Designing a nanobody against a CHY-type domain-containing protein

This site poses a mixed chemical problem: acidic side chains that prefer water sit beside a short helix and small patches of nonpolar and aromatic surface. The target is a CHY-type domain-containing protein from leotiomyceta, and the binder is a nanobody. All structures and binding outcomes here are computed, not measured.

Target sequence: MTSSPPVVHGVDVTPSTQCAHWHSSLDIIAIKHACCRKFYACIGCHDACEDHRSAVWLKTQRDERAVLCGRCRHVLRVDEYLACGSRCVRCNAAFNPGCKNHWSMYFEMEREPTQSLPPDCSTPGREGGC

Starting nanobody: QLQLVETGGGLVKPGGSLRLSCVVSGFTISWLIMAWVRQAPGKELEWVSTILAVGGRTYYEDSVRGRFTISTDNAKNTLYLQMSSLKPEDTAVYYCARQKSPETRDLEEFGPWGQGTQVTVSS

Predicted structure:
């Protein structure tokens, strides 16, 4: 029972949690969304499949187990993921480091300089992941 | 919230062409699976075409394949249906909708819907 991996939702989701939007060999995380508590392969998968807007995990919620490694199925806490240097803390698999550019879509972040915000993510399948 | 508005319907003679537009607001169209569905007078809703906006993978109902082309313009957040070689049996109200998976044809898994635009193909 406790060893059953969570279900990952989305569009064309692979066993390693790639999806139609992000399908490189490094796109192997899925994120539980604070709004509905379901794992999605990416924000685009959430928006394709759900009727509500995605909500972020608050700074007070960073102990939530919300980031699934698609290689070993370990679920990282938000705080672990934010500190992991784009590698799984259990199996050392590399995650897409470009996912950092989209962290504010999933997690409440510290205020950042405005000019360093990533470009518009309207073109899925390009750099960035998640 | 996801909102959809169709335009571009009208009266056209058989063999003619028409392009329908569906402007999407509230979400970025490039994340979505979008569909056209039509309802002819006195008939049930009929799925017409689907596009997975990322990568442009498309699906068509058999009777429109080769005549209709579904596409998106992501910069305008707009879905299109280019219709050509129109026939009287294409007369219907055409709706755009978000679809929750690319293979489903269960219309209960579609939505939200636009208000529809009338296409009439008549001599």
């Amino acid at each position: 029972m406790t060893s059953s991996p969570p279900v990952v939702h989305g569009v064309d989701v692979t066993p390693s949690t790639q999806c139609a939007h992000w399908h490189s060999s490094l796109d192997i995380i899925a994120i539980k969304h604070a709004c509905c508590r379901k794992f999605y392969a990416c924000i685009g998968c959430h928006d394709a499949c759900e009727d509500h807007r995605s909500a972020v995990w608050l700074k007070t919620q960073r102990d939530e187990r919300a980031v699934l490694c698609g290689r070993c199925r370990h679920v990282l806490r938000v705080d672990e993921y934010l500190a992991c240097g784009s590698r799984c803390v259990r199996c050392n698999a590399a995650f897409n480091p470009g996912c950092k550019n989209h962290w504010s879509m999933y997690f409440e972040m510290e205020r950042e300089p405005t000019q360093s915000l990533p470009p518009d993510c309207s073109t899925p399948g390009r750099e960035g992941g998640c | 919230q996801l909102q959809l508005v169709e335009t571009g319907g009208g009266l056209v003679k058989p063999g003619g062409s028409l392009r329908l537009s569906c402007v999407v607001s509230g979400f970025t169209i490039s994340w979505l699976i979008m569909a056209w569905v039509r309802q002819a007078p006195g008939k049930e809703l009929e799925w017409v075409s689907t596009i997975l906006a990322v990568g442009g993978r498309t699906y068509y109902e058999d009777s429109v394949r080769g005549r209709f082309t579904i596409s998106t313009d992501n910069a305008k957040n707009t879905l299109y249906l280019q219709m050509s070689s129109l026939k009287p049996e294409d007369t219907a109200v055409y709706y755009c909708a978000r679809q929750k998976s690319p293979e489903t044809r269960d219309l209960e898994e579609f939505g939200p819907w636009g208000q529809g635009t009338q296409v009439t193909v008549s001599s």

Numbering runs sequentially along each chain and follows no antibody scheme. Each mutant is built on and compared with the working design, meaning the best so far.

In the p.Gly26Arg plus p.Arg98Tyr mutant, predicted recognition of the target is far poorer. Binder Arg98, in CDR3, starts out hydrogen bonding to the backbone of target Asp47, Ala48 and Glu50 and forming a salt bridge with Asp51. Gly26, in CDR1, only grazes target Arg53. The mutant cannot be placed reliably on the target. Losing the charge at 98 is a plausible cause, but so is bringing two arginines together at 26. Neither mutation is kept.

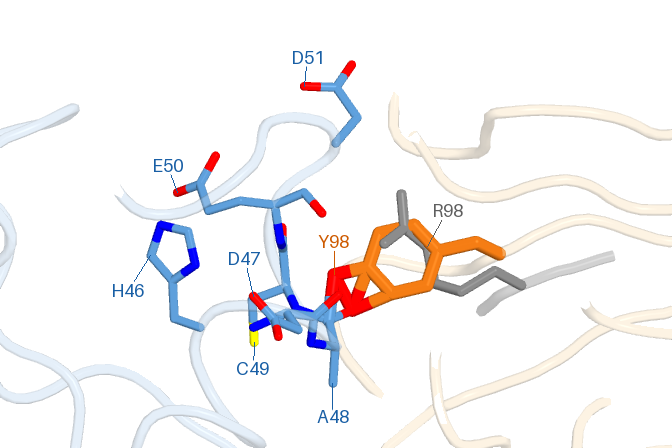
Binder p.Arg98Tyr is shown with the old side chain in gray, the new one in orange, and target His46 through Asp51 in blue. Throughout, dashed lines are the polar contacts of just the one model drawn; a bond that most other predictions lack is treated as absent in the text.

Consider p.Gly26Ile with p.Arg98Lys, which is predicted to improve binding. Binder Ile26 still just brushes target Arg53. Lys98 gives up the salt bridge, but keeps the backbone hydrogen bonds and rests against target Ala48. The target helix ends here, and exposed carbonyls at a helix end generally suit an ammonium group. Neither mutation can be credited alone, and both enter the working design.

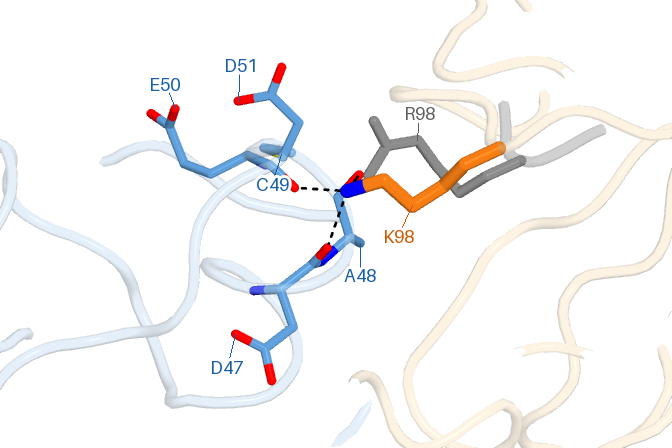
Binder p.Arg98Lys is shown with target Asp47 through Asp51.

The combination of p.Thr28Ala, p.Ser30Thr, p.Ile33Leu and p.Lys100Arg is, by prediction, probably a worse binder. Binder residues 28, 30 and 33 lose their close fit against target Cys121, Pro124 and Val11, respectively, and Lys98 loses its hydrogen bond to target Ala48. Arg100 lies against target Cys49 and pairs with Asp51, where the lysine makes only light contacts, but that gain apparently does not cover the losses. The set is dropped.

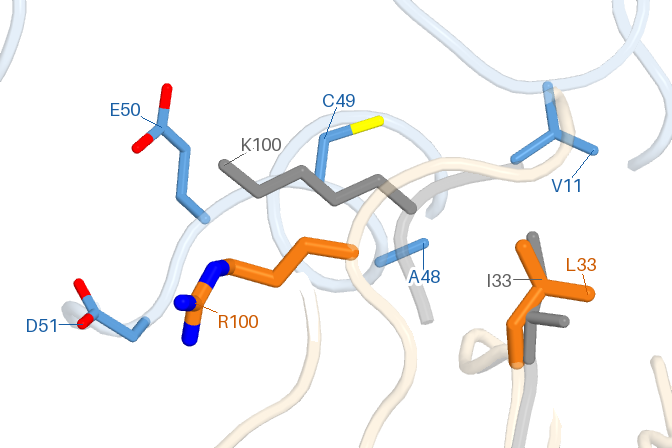
Binder p.Lys100Arg and p.Ile33Leu are shown with target Val11 and Ala48 through Asp51.

Note that p.Phe27Tyr is expected to strengthen the complex. In CDR1, Phe27 lies against target Asp47, Asp51, His52 and Arg53, while Tyr27 keeps only Asp47 and Arg53. The contacts alone do not explain the gain, though a ring bearing a hydroxyl may suit such polar surroundings better. Tyr27 joins the working design.

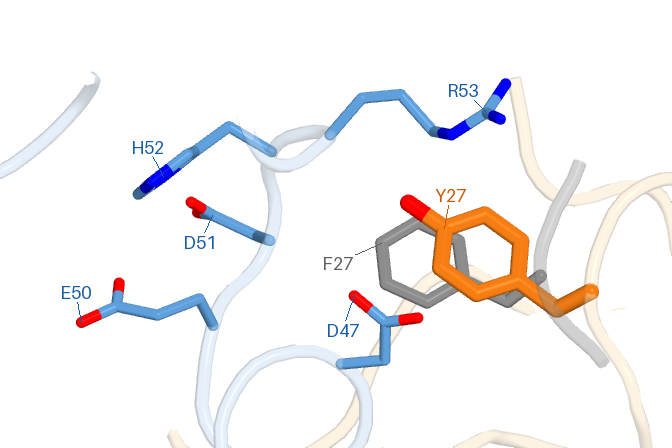
Binder p.Phe27Tyr is shown with target Asp47 and Glu50 through Arg53.

Making p.Ser30Tyr, p.Leu32Lys, p.Val54Ser and p.Arg57Pro together seems to hurt predicted binding badly. In the working design, Ser30 meets target Pro124, Leu32 meets target Asp47, and Val54 covers target Ala20, His21 and Pro124. Binder Arg57 forms a salt bridge with target Asp12. No dependable complex emerges for the mutant. Lost nonpolar contact, a lost charge pair or a proline distorting CDR2 could each contribute, and none of the mutations is retained.

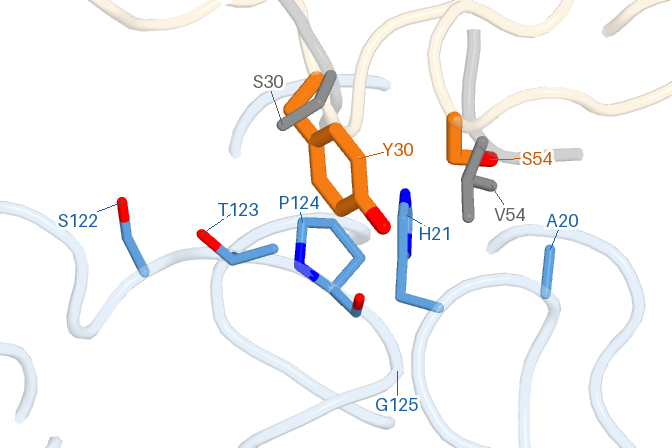
Binder p.Ser30Tyr and p.Val54Ser are laid onto the earlier design's pose, beside target Ala20, His21 and Ser122 through Gly125.

Predicted affinity for the p.Tyr27Phe, p.Trp31Tyr, p.Leu52Met and p.Val54Ile mutant goes down sharply. Binder Trp31 normally spans target His21, Trp22, Ile43, Gly44 and Pro124, and its backbone hydrogen bonds to His21. Leu52 sits on target Val11, and Val54 shares target His21 and Pro124 with the tryptophan. The mutant's position is too uncertain to read contacts from. Tyrosine may be too small to replace the indole, but the set also undoes the gain at 27, so the blame cannot be apportioned. The working design stands.

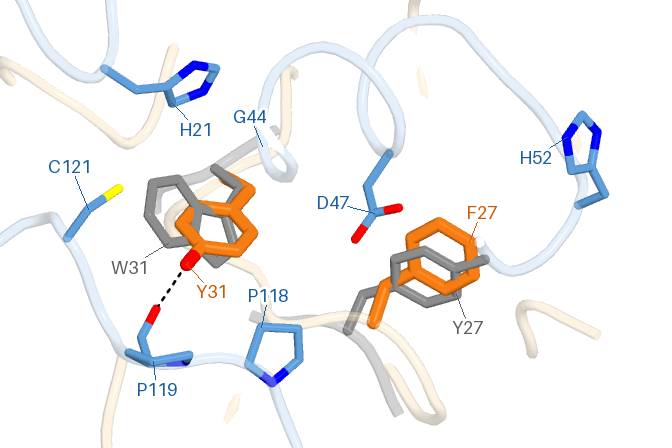
Binder p.Trp31Tyr and p.Tyr27Phe are shown with target residues including His21, Gly44, Asp47 and His52.

In the p.Ile33Met mutant, modelled recognition is poorer. Both side chains reach from CDR1 to target Val11 and Ala48. Elsewhere, binder Pro102 loses target Val11, while Trp31 gains target Cys121 and Lys98 gains packing against target Ala48. These shifts give no clear explanation, although a stiff, beta-branched residue may fit best, which would agree with the looser contact of leucine earlier. Ile33 stays.

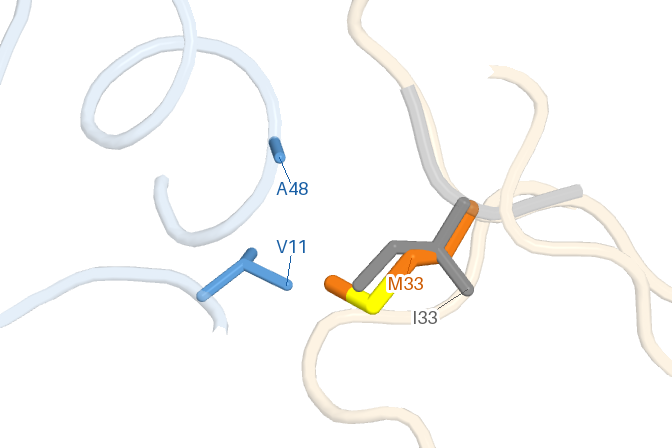
Binder p.Ile33Met is shown with target Val11 and Ala48.

Consider p.Ile26Glu, p.Trp31Arg, p.Leu32Tyr and p.Leu52Tyr, which together greatly worsen predicted binding. Beforehand, binder Ile26 skims target Arg53, Trp31 fills its broad patch, and the two leucines touch target Asp47 and Val11. Afterwards there is no trustworthy arrangement to inspect. A charged arginine is probably a poor substitute for the indole, and the tyrosines may crowd their neighbors. All four mutations are discarded.

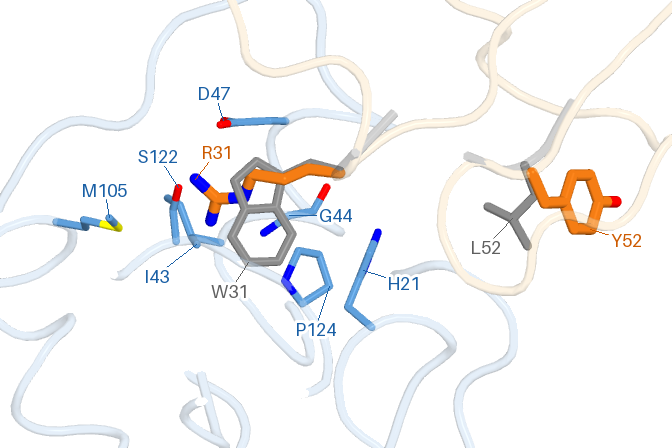
Binder p.Trp31Arg and p.Leu52Tyr are laid onto the earlier design's pose, with target residues including His21, Ile43, Gly44 and Pro124.

The p.Glu108Arg mutation is, by prediction, probably neutral. Neither side chain at this CDR3 position holds a contact with the target, which may be why even a charge reversal is tolerated. The working design keeps Glu108.

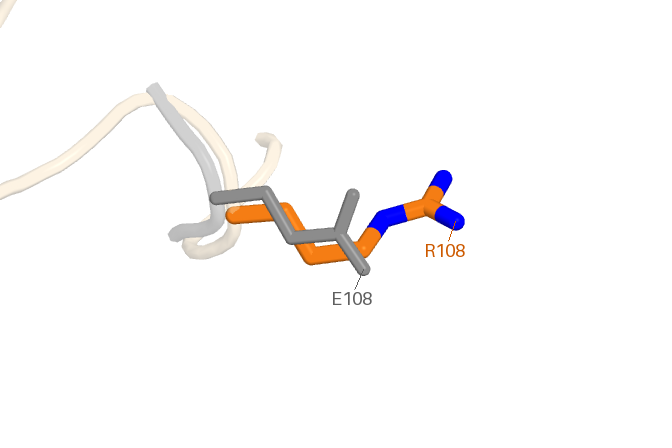
Binder p.Glu108Arg is shown, with no target residue close enough to draw.

Note that p.Glu109Asn is expected to weaken the complex. This CDR3 residue has no lasting contact with the target before or after, yet binder Lys98 loses its hydrogen bond to target Ala48. An indirect effect on the loop is possible. The mutant is set aside.

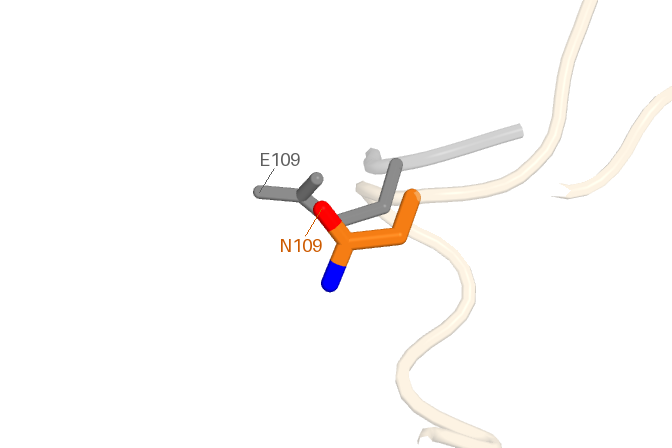
Binder p.Glu109Asn is shown, with no target residue in drawing range.

Making p.Gly55Asp, p.Gln99Ala, p.Thr104Asp and p.Glu109Asn together seems to help predicted binding. The contacts at these positions do not say why. Binder Asp55, in CDR2, brings a like charge near target Asp12, where glycine has no steady partner. Ala99 grazes target Ala48 as glutamine does, and binder residues 104 and 109 remain off the interface. All four enter the working design, including Asn109, whose earlier cost is either outweighed or absent in this background.

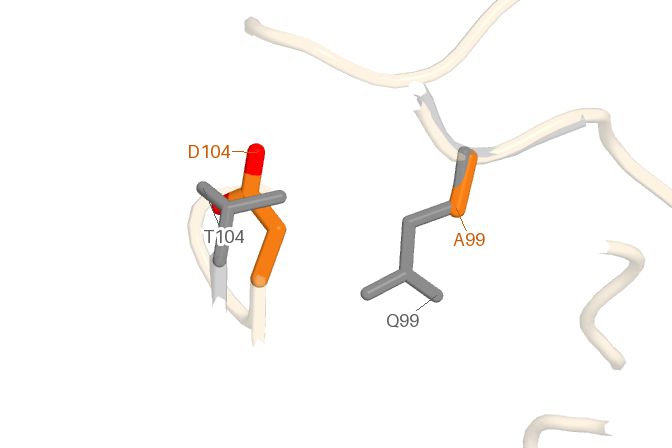
Binder p.Gln99Ala and p.Thr104Asp are shown, with no target residue near enough to include.

Predicted affinity for the p.Lys100Ser mutant goes down steeply. In the current working design, Lys100 in CDR3 lies along target Cys49 and forms a salt bridge with Asp51. Serine scarcely reaches target Ala48 and Cys49, and binder Trp31 trades target Pro124 for Cys121. This isolated mutation suggests that reach and positive charge matter here, although the earlier mutant containing Arg100 shows that they guarantee nothing. Lys100 stays.

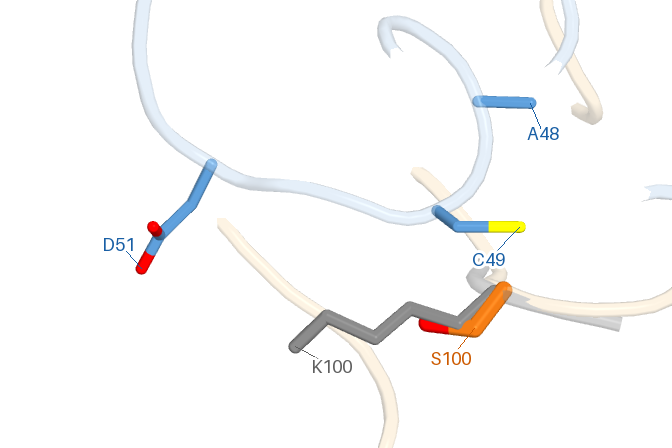
Binder p.Lys100Ser is shown with target Ala48, Cys49 and Asp51.

In the p.Asn109Leu mutant, computed recognition is essentially intact. Neither residue engages the target, so the added nonpolar surface presumably has nothing to bind. The working design keeps Asn109.

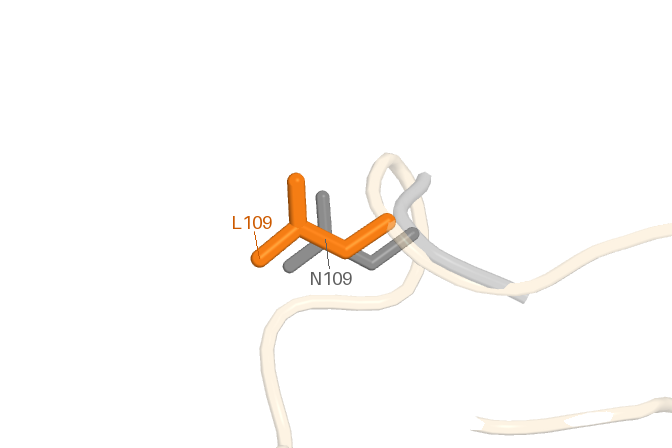
Binder p.Asn109Leu is shown, with no target residue close enough to appear.

Consider p.Ile26Val, p.Val54Leu, p.Lys98Leu and p.Ala99Leu, which are predicted to worsen binding severely. In the working design, Ile26 now rests on target Arg53, Val54 covers target Ala20, His21 and Pro124, and Ala99 brushes target Ala48. The mutant finds no convincing placement. Leucine cannot donate the hydrogen bonds that binder Lys98 makes to the target backbone, so that mutation is a likely contributor. Nothing is carried forward.

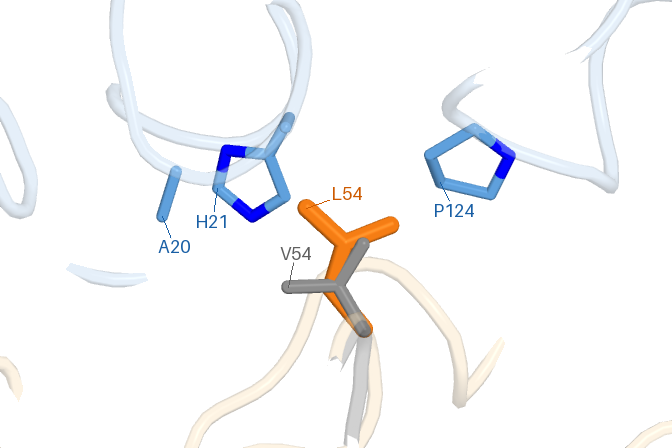
Binder p.Val54Leu is laid onto the earlier design's pose, with target Ala20, His21 and Pro124.

The pairing of p.Ile33Pro and p.Lys98Val is, by prediction, a far worse binder. It replaces the isoleucine resting on target Ala48 and the lysine bonded to the backbone of target Asp47, Ala48 and Glu50, and leaves the bound geometry unresolved. Valine's side chain cannot serve those carbonyls, and proline may distort the end of CDR1. Both mutations are dropped.

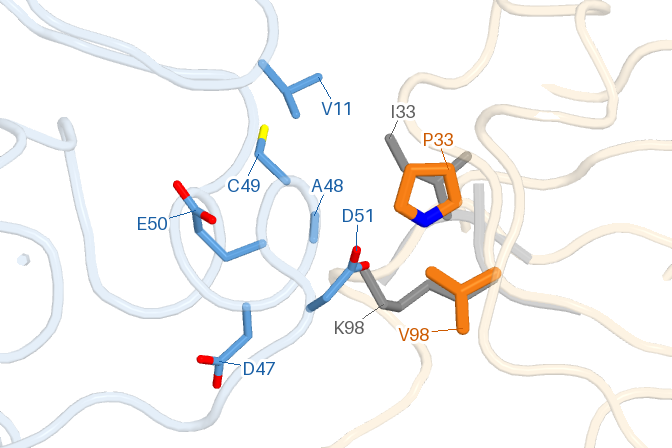
Binder p.Lys98Val and p.Ile33Pro are laid onto the earlier design's pose, with target Val11 and Asp47 through Asp51.

The best design overall carries p.Gly26Ile, p.Phe27Tyr, p.Gly55Asp, p.Arg98Lys, p.Gln99Ala, p.Thr104Asp and p.Glu109Asn. It is predicted to bind far better than the start, with moderate confidence in the modelled interface.

Final sequence: QLQLVETGGGLVKPGGSLRLSCVVSIYTISWLIMAWVRQAPGKELEWVSTILAVDGRTYYEDSVRGRFTISTDNAKNTLYLQMSSLKPEDTAVYYCAKAKSPEDRDLENFGPWGQGTQVTVSS

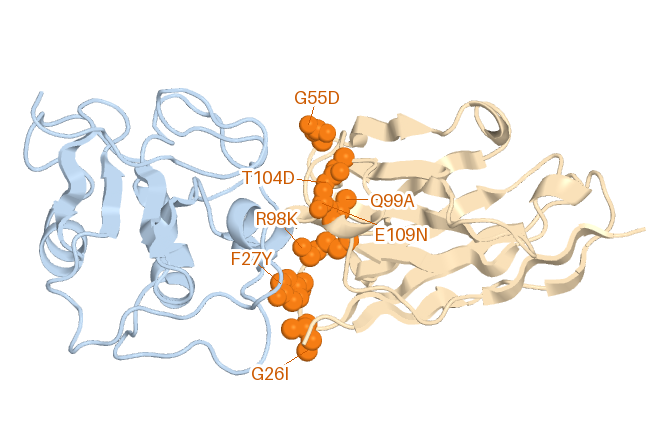
The final complex is shown with the target in pale blue, the binder in pale orange, and side chains that differ from the start as orange spheres.

For this target, the predictions favor long, positive CDR3 side chains: Lys98 for the backbone at the end of the target helix, and Lys100 for target Asp51. In CDR1 they favor Tyr27, which in the final model also hydrogen bonds to the backbone of target His52 and Arg53, and isoleucine over methionine at 33. They also support keeping the large Trp31 ring, nonpolar Leu32, Leu52 and Val54, and Arg57 opposite target Asp12. Of these binder positions, only 27, 33 and 100 are tested singly, so the rest are less certain. Binder positions 108 and 109 offer no direct grip, though 109 may act indirectly. The predictions argue against uncharged residues at 98 or 100, replacing Trp31, and putting proline at contact positions.